# Fitting a minibinder to a DNA methyltransferase

How can a small helical protein grip a surface where greasy side chains lie among charged groups and exposed backbone? It must cover the nonpolar patches while compensating any polar group it strips of water. Here a 73-residue minibinder meets that problem on methylated-DNA--[protein]-cysteine S-methyltransferase from Rhizobium hidalgonense. All structures are computed models, and all binding outcomes are predicted from them, not measured.

Target sequence: MITPLSQFSSLNTRCYASVLPSSLGQLWIRHNLQCIFQLQYHLDAACDLSLALIDLPHSWQDALQRYFAGEYAQLSQLPIMLDQGTPFQQQVWLALPTIPAGTTWSYLQLAQHIDRPKAVRAVGQALKRNPLAIILPCHRIIQQSGNLGGYAGQTDIGTTRKQFLLQHEGVILN

Starting binder: MSNRKLAAKLAADAALFALSEYVKYLKSKDESDRYRYLLEKSKEWLEFNIPILERAGEKELAEKFREALERAQ

This is the structural model for those sequences.
Amino acid sequence: MITPLSQFSSLNTRCYASVLPSSLGQLWIRHNLQCIFQLQYHLDAACDLSLALIDLPHSWQDALQRYFAGEYAQLSQLPIMLDQGTPFQQQVWLALPTIPAGTTWSYLQLAQHIDRPKAVRAVGQALKRNPLAIILPCHRIIQQSGNLGGYAGQTDIGTTRKQFLLQHEGVILN
Amino acid sequence: MSNRKLAAKLAADAALFALSEYVKYLKSKDESDRYRYLLEKSKEWLEFNIPILERAGEKELAEKFREALERAQ
């Protein structure tokens, strides 16, 4: 069910944090029980320690667990809201779900898709700042060469996470 | 690298981090609800990754983490 933005924006926007274990690391999730604003892999890196810690709503936890069980479609049902980023960055991030699981695009293909073919470097910078890992699938963007590139602003652990996600979704990597 | 091996690599890194945080919180004199929540989540995190290591054939490593978890209780 899709809730109109006007109804959503009229509500108290008190935020909470939730933590959830996963095959990719501990997930830290910032939300207001209505929308997810942030999902990232490391407790330290983005912890707003002033946020009350609560368990994730069961249906949201189920969608994420189903993703790791190979049922990708339920992630698109998660209610998200972008509360950060420039208009260009948000355009990049919101284009990502159009790439199906099991498919990869190059950075250029994504830039072309958003009608910004000359902005490939800026697309790459926007992807590094993706606030919603997994849900907004920046891992599906790889270099035209077939090399993975970066992921989640990290080299070793990020590359391992990106490779895992792609292979989990059925992409064959060389 | 197979996903089994990638999962083992991720699980080893995660288990090491989780054990470090679990021990840190366990030794803390802070009894706030926030600290208890983080302590419990660190333990869950460590327990989540040990079976992944076992399934990937990293049984000695998994046992070391299991023993460390028991000693820290």

Each variant makes swaps in the baseline, the best binder so far, and is compared with it.

## R34Y and K41Y

What happens when two positive residues on binder helix 2 become tyrosines?

Prediction: The modelled interaction gets weaker, and the baseline stays. Binder R34 hydrogen-bonds to the backbone of target L49 and L51, while binder K41 forms a salt bridge with target D55. The variant cannot be placed reliably. Losing those polar links is a plausible cause, though neither swap is isolated.

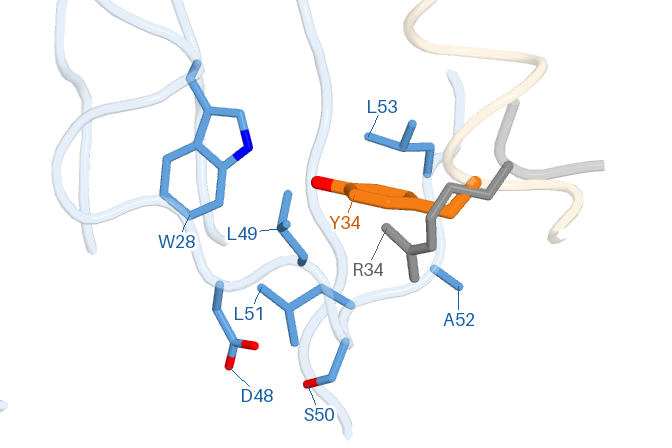
R34Y near target L49, L51 and L53, with the old side chain gray, the new one orange and target residues blue. Here and below, any dashes link polar atoms that lie close in one sampled model; the discussion ignores those that don't recur across predictions.

## A14D and N49S

Does an aspartate on helix 1, paired with a serine on helix 2, matter?

Prediction: The modelled interaction strengthens, and both swaps are kept. Neither original residue has a steady target contact, nor does the serine. Binder D14 grazes target G25, Q26, I157 and R161, and binder N3 gains a hydrogen bond to the target F164 backbone. Either change might help, but credit cannot be divided between the swaps.

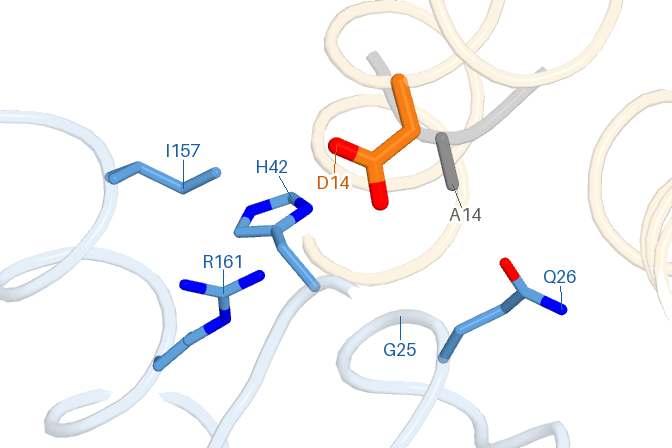
A14D beside target G25, Q26, I157 and R161.

## M1H, K9N and L10W

What follows from changing the first residue and two helix 1 positions?

Prediction: A far weaker modelled interaction, so the swaps are dropped. Binder L10 nestles among target L24, I157, T160 and R161, whereas binder K9 only brushes target T160 and binder M1 makes a backbone hydrogen bond with target Q167. No dependable arrangement emerges for the variant. Tryptophan may overfill the leucine's space, although the other swaps could contribute.

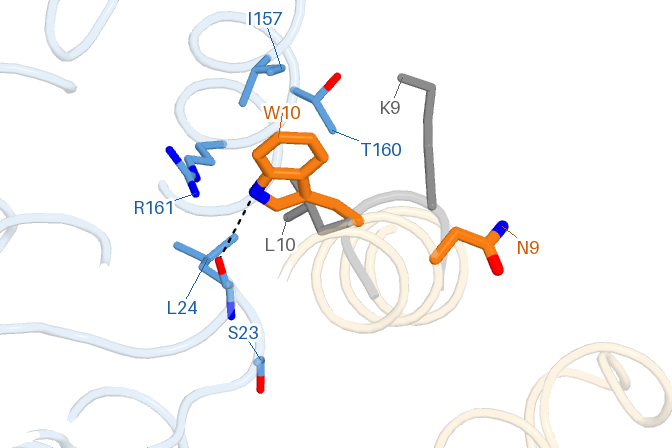
L10W and K9N near target L24, I157, T160 and R161.

## N3D

How does an acid compare with an amide early in helix 1?

Prediction: The modelled interaction becomes much weaker, and N3 stays. This asparagine rests against target F164 and hydrogen-bonds to its backbone and to target Q167. Aspartate is similar in size, but its charged side chain cannot donate a hydrogen bond and is costly to bury. That explanation is tentative, since the variant's placement is uncertain.

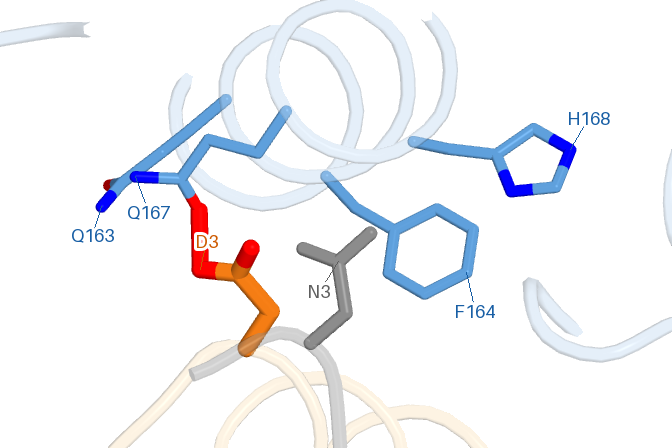
N3D with target Q163, F164, Q167 and H168.

## R4E

What does reversing a charge on helix 1 do?

Prediction: It makes the modelled interaction stronger, and E4 joins the baseline. Neither side chain touches the target consistently, so contacts do not explain the gain. Glutamate near a helix's amino end often stabilizes the helix, which may apply here.

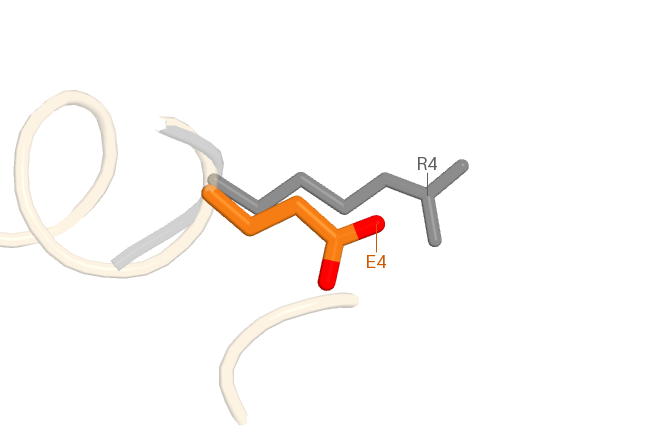
R4E, with no target residue close enough to draw.

## N3A, L38Y and W45H

How do these three swaps, spread over two helices, fare?

Prediction: The modelled interaction weakens sharply, and none is kept. Binder A3 still meets target F164 but lacks asparagine's hydrogen bonds. Binder Y38 retains target L53 and adds H42. Binder H45 keeps target G25 and Q26 but loses tryptophan's reach to P21 and S22. The two smaller side chains may give up too much, but no single swap can be blamed.

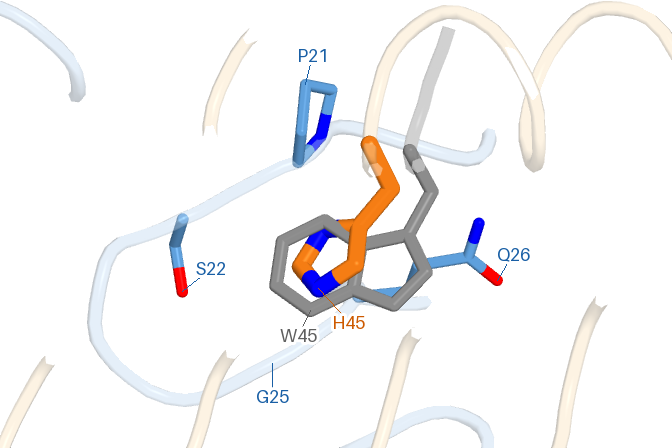
W45H near target P21, S22, G25 and Q26.

## N3I

What if position 3 alone becomes nonpolar and branched?

Prediction: The modelled interaction is weaker, leaving the baseline in place. Binder I3 lies against target F164 and H168, and binder L10 also reaches F164, but the asparagine's hydrogen bonds disappear. With isoleucine, the added packing apparently fails to repay that loss.

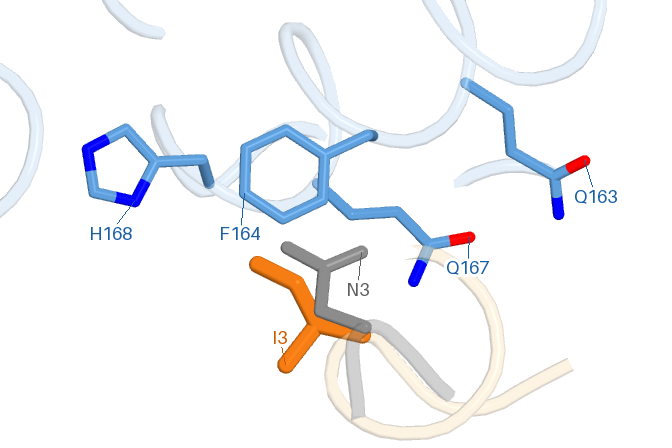
N3I beside target F164, Q167 and H168.

## Y37W and F48R

What comes of enlarging one helix 2 ring and replacing another with arginine?

Prediction: The pair greatly weakens the modelled interaction and is discarded. Binder Y37 hydrogen-bonds to the backbone of target V19 and I54, while binder F48 covers target P21 and S22. The variant has no trustworthy bound position. Losing a ring against proline could be costly, but the tryptophan's share is unknown.

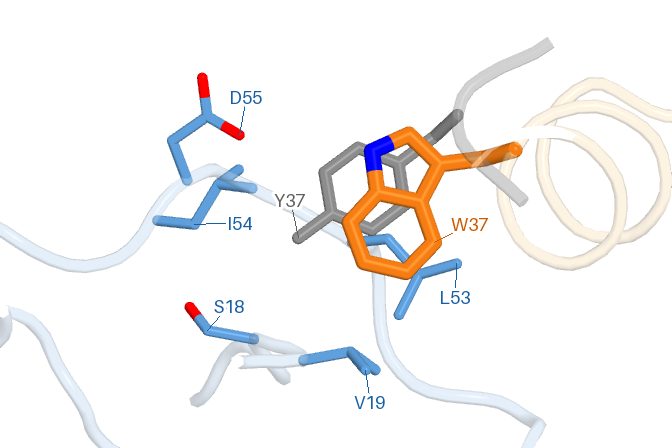
Y37W among target V19, L53, I54 and D55.

## A7Y

How does a large ring do in place of a helix 1 methyl group?

Prediction: The modelled interaction gets far weaker, so alanine remains. Binder A7 touches target F164, whereas tyrosine meets target S23 instead. Binder N3 loses its hydrogen bond to the F164 backbone, and binder W45 and F48 both lose target P21. These scattered losses suggest that the ring shifts the whole binder.

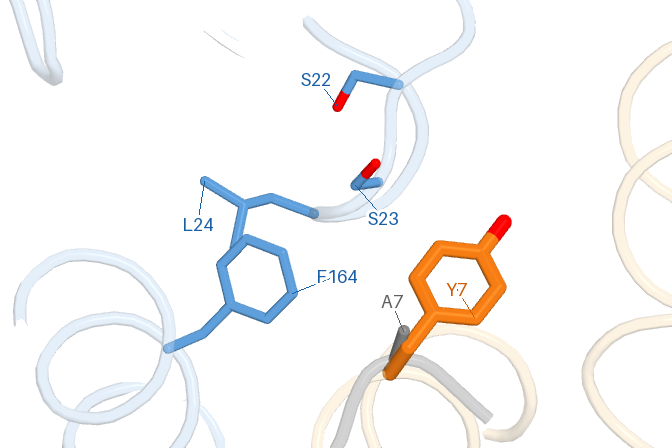
A7Y near target S22, S23, L24 and F164.

## D14R

What happens when helix 1 position 14 turns from negative to positive?

Prediction: A stronger modelled interaction makes this the baseline. Binder D14 sits against target G25 and hydrogen-bonds to the Q26 backbone. Arginine instead leans on target L43 and forms a salt bridge with D44. Its longer reach probably helps, even though binder D13 now lies near the like-charged target D156.

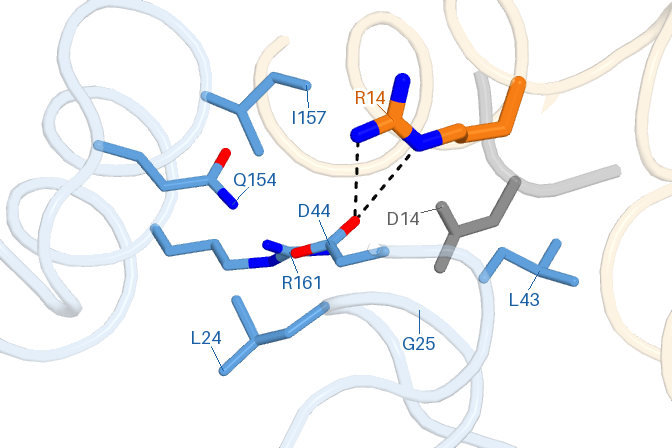
D14R with target G25, L43 and D44.

## R14D, Y37F and P51G

What if aspartate returns while helix 2 loses a hydroxyl and a proline?

Prediction: The modelled interaction grows stronger, and all three swaps carry forward. Binder D14 regains target G25 and Q26. Binder F37 gives up tyrosine's hydrogen bonds and target V19 but still lies along target L53, I54 and D55. Position 51 has no steady contact either way, though removing proline might relax the helix. Since D14R helps alone, the gain plausibly comes from the other swaps or the combination.

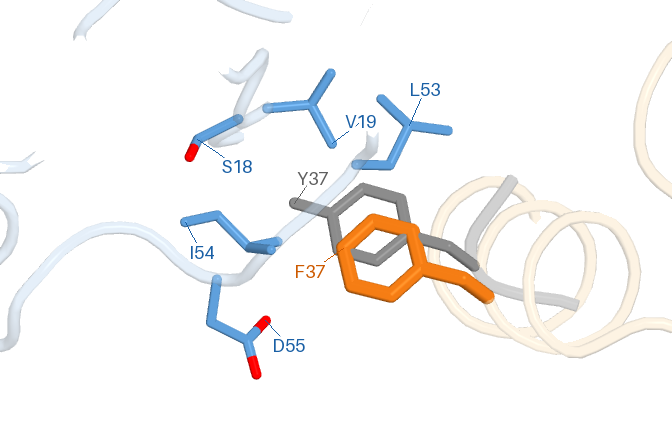
Y37F beside target V19, L53, I54 and D55.

## F37W

Does a larger ring at this helix 2 position make a difference by itself?

Prediction: The modelled interaction is about the same, and F37 stays. Tryptophan keeps target L53 and I54, adds V19 and hydrogen-bonds to D55, without evident profit. This tolerance points toward F48R as the trouble in the earlier pair, although the baseline differs.

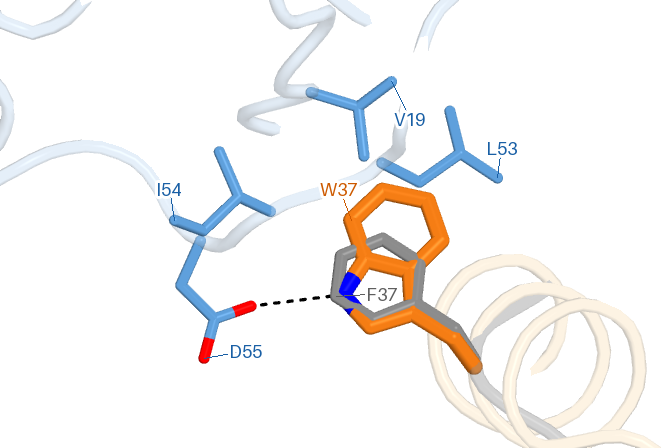
F37W among target V19, L53, I54 and D55.

## K41L and F48I

How do two aliphatic replacements on helix 2 perform?

Prediction: They leave the modelled interaction much weaker and are not retained. Binder L41 keeps target V19 but cannot form lysine's salt bridge with D55. Binder I48 holds target P21 but loses S22, and binder F37 slips off target I54 and D55. The missing charge pair and the missing ring may both matter.

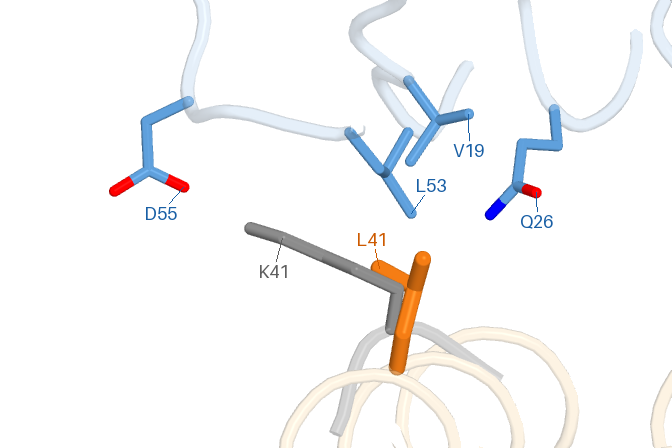
K41L near target V19, Q26, L53 and D55.

## M1R and F37V

What results from arginine at the chain's start and valine on helix 2?

Prediction: The modelled interaction weakens, and the baseline holds. Binder R1 lacks methionine's backbone hydrogen bond with target Q167. Binder V37 reaches only target L53, losing I54 and D55. Valine may be too short to replace a ring, but its effect is mixed with that of M1R.

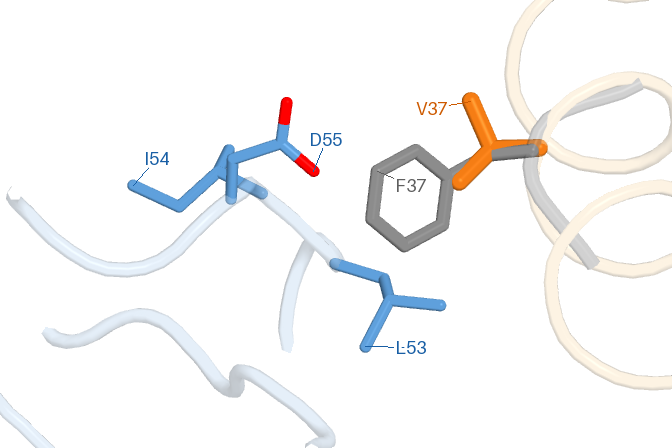
F37V with target L53, I54 and D55.

## D13M

What does trading a helix 1 acid for methionine do?

Prediction: The modelled interaction hardly changes, so D13 remains. Aspartate only skims target L43, while methionine settles against target I157. This position appears peripheral, since the new nonpolar contact brings no clear gain.

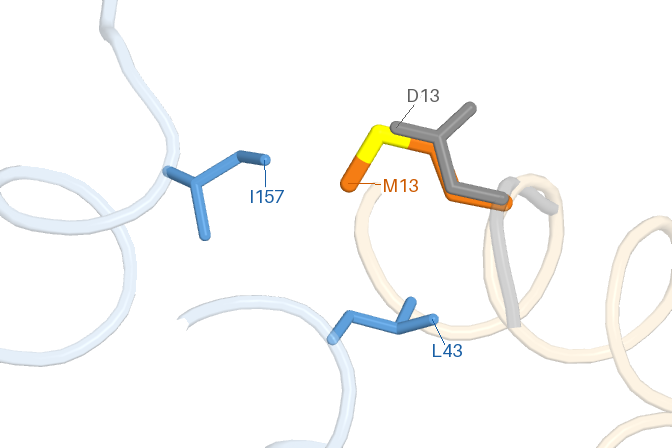
D13M near target L43 and I157.

## N3L and D14S

How does helix 1 fare with leucine and serine at these positions?

Prediction: The modelled interaction stays roughly level, and neither swap is adopted. Binder L3 trades hydrogen bonds for packing against target F164, Q167 and H168. Binder S14 loses the bond to target Q26 and just grazes G25. Leucine may fit better than isoleucine, but the accompanying serine prevents a clean comparison.

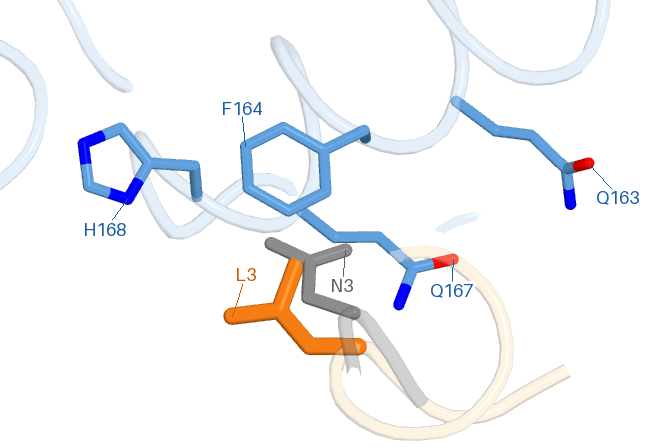
N3L beside target F164, Q167 and H168.

## What this target wants

The best design carries R4E, A14D, Y37F, N49S and P51G. Its modelled interaction is far stronger than the starting binder's, and its interface is predicted with confidence.

Final binder: MSNEKLAAKLAADDALFALSEYVKYLKSKDESDRYRFLLEKSKEWLEFSIGILERAGEKELAEKFREALERAQ

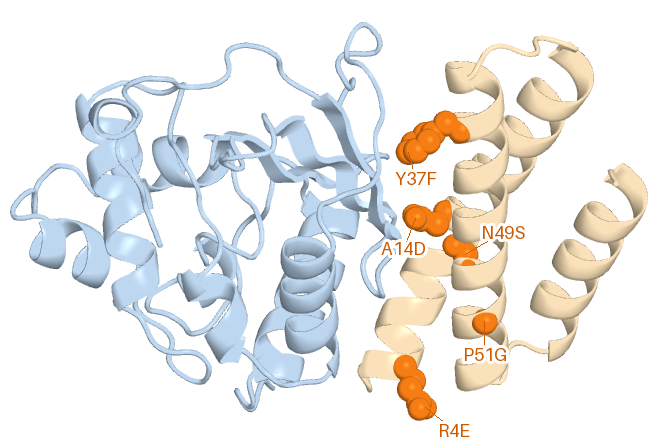
The final complex, with the target pale blue, the binder pale orange and side chains that differ from the start as orange spheres.

On binder helix 1, the predictions favor a close fit against the target helix bearing T160 and F164: leucines at 6 and 10, a small residue at 7, and asparagine at 3, where leucine may also serve. Position 14 accepts aspartate or arginine, each with different partners, and arginine leads in the direct comparison. Away from the interface, glutamate is favored over arginine at 4.

On binder helix 2, they favor an aromatic ring at 37 against target L53 and I54. Evidence from combined swaps also supports keeping binder R34 for the target's loop backbone, binder K41 for target D55, and binder W45 and F48 for the surface around target Q26 and P21.

The predictions most clearly disfavor aspartate at binder position 3 and a bulky ring at 7. Isoleucine at 3 is also unfavorable and, less certainly, so is enlarging L10 or stripping helix 2 of its interface rings and positive charges.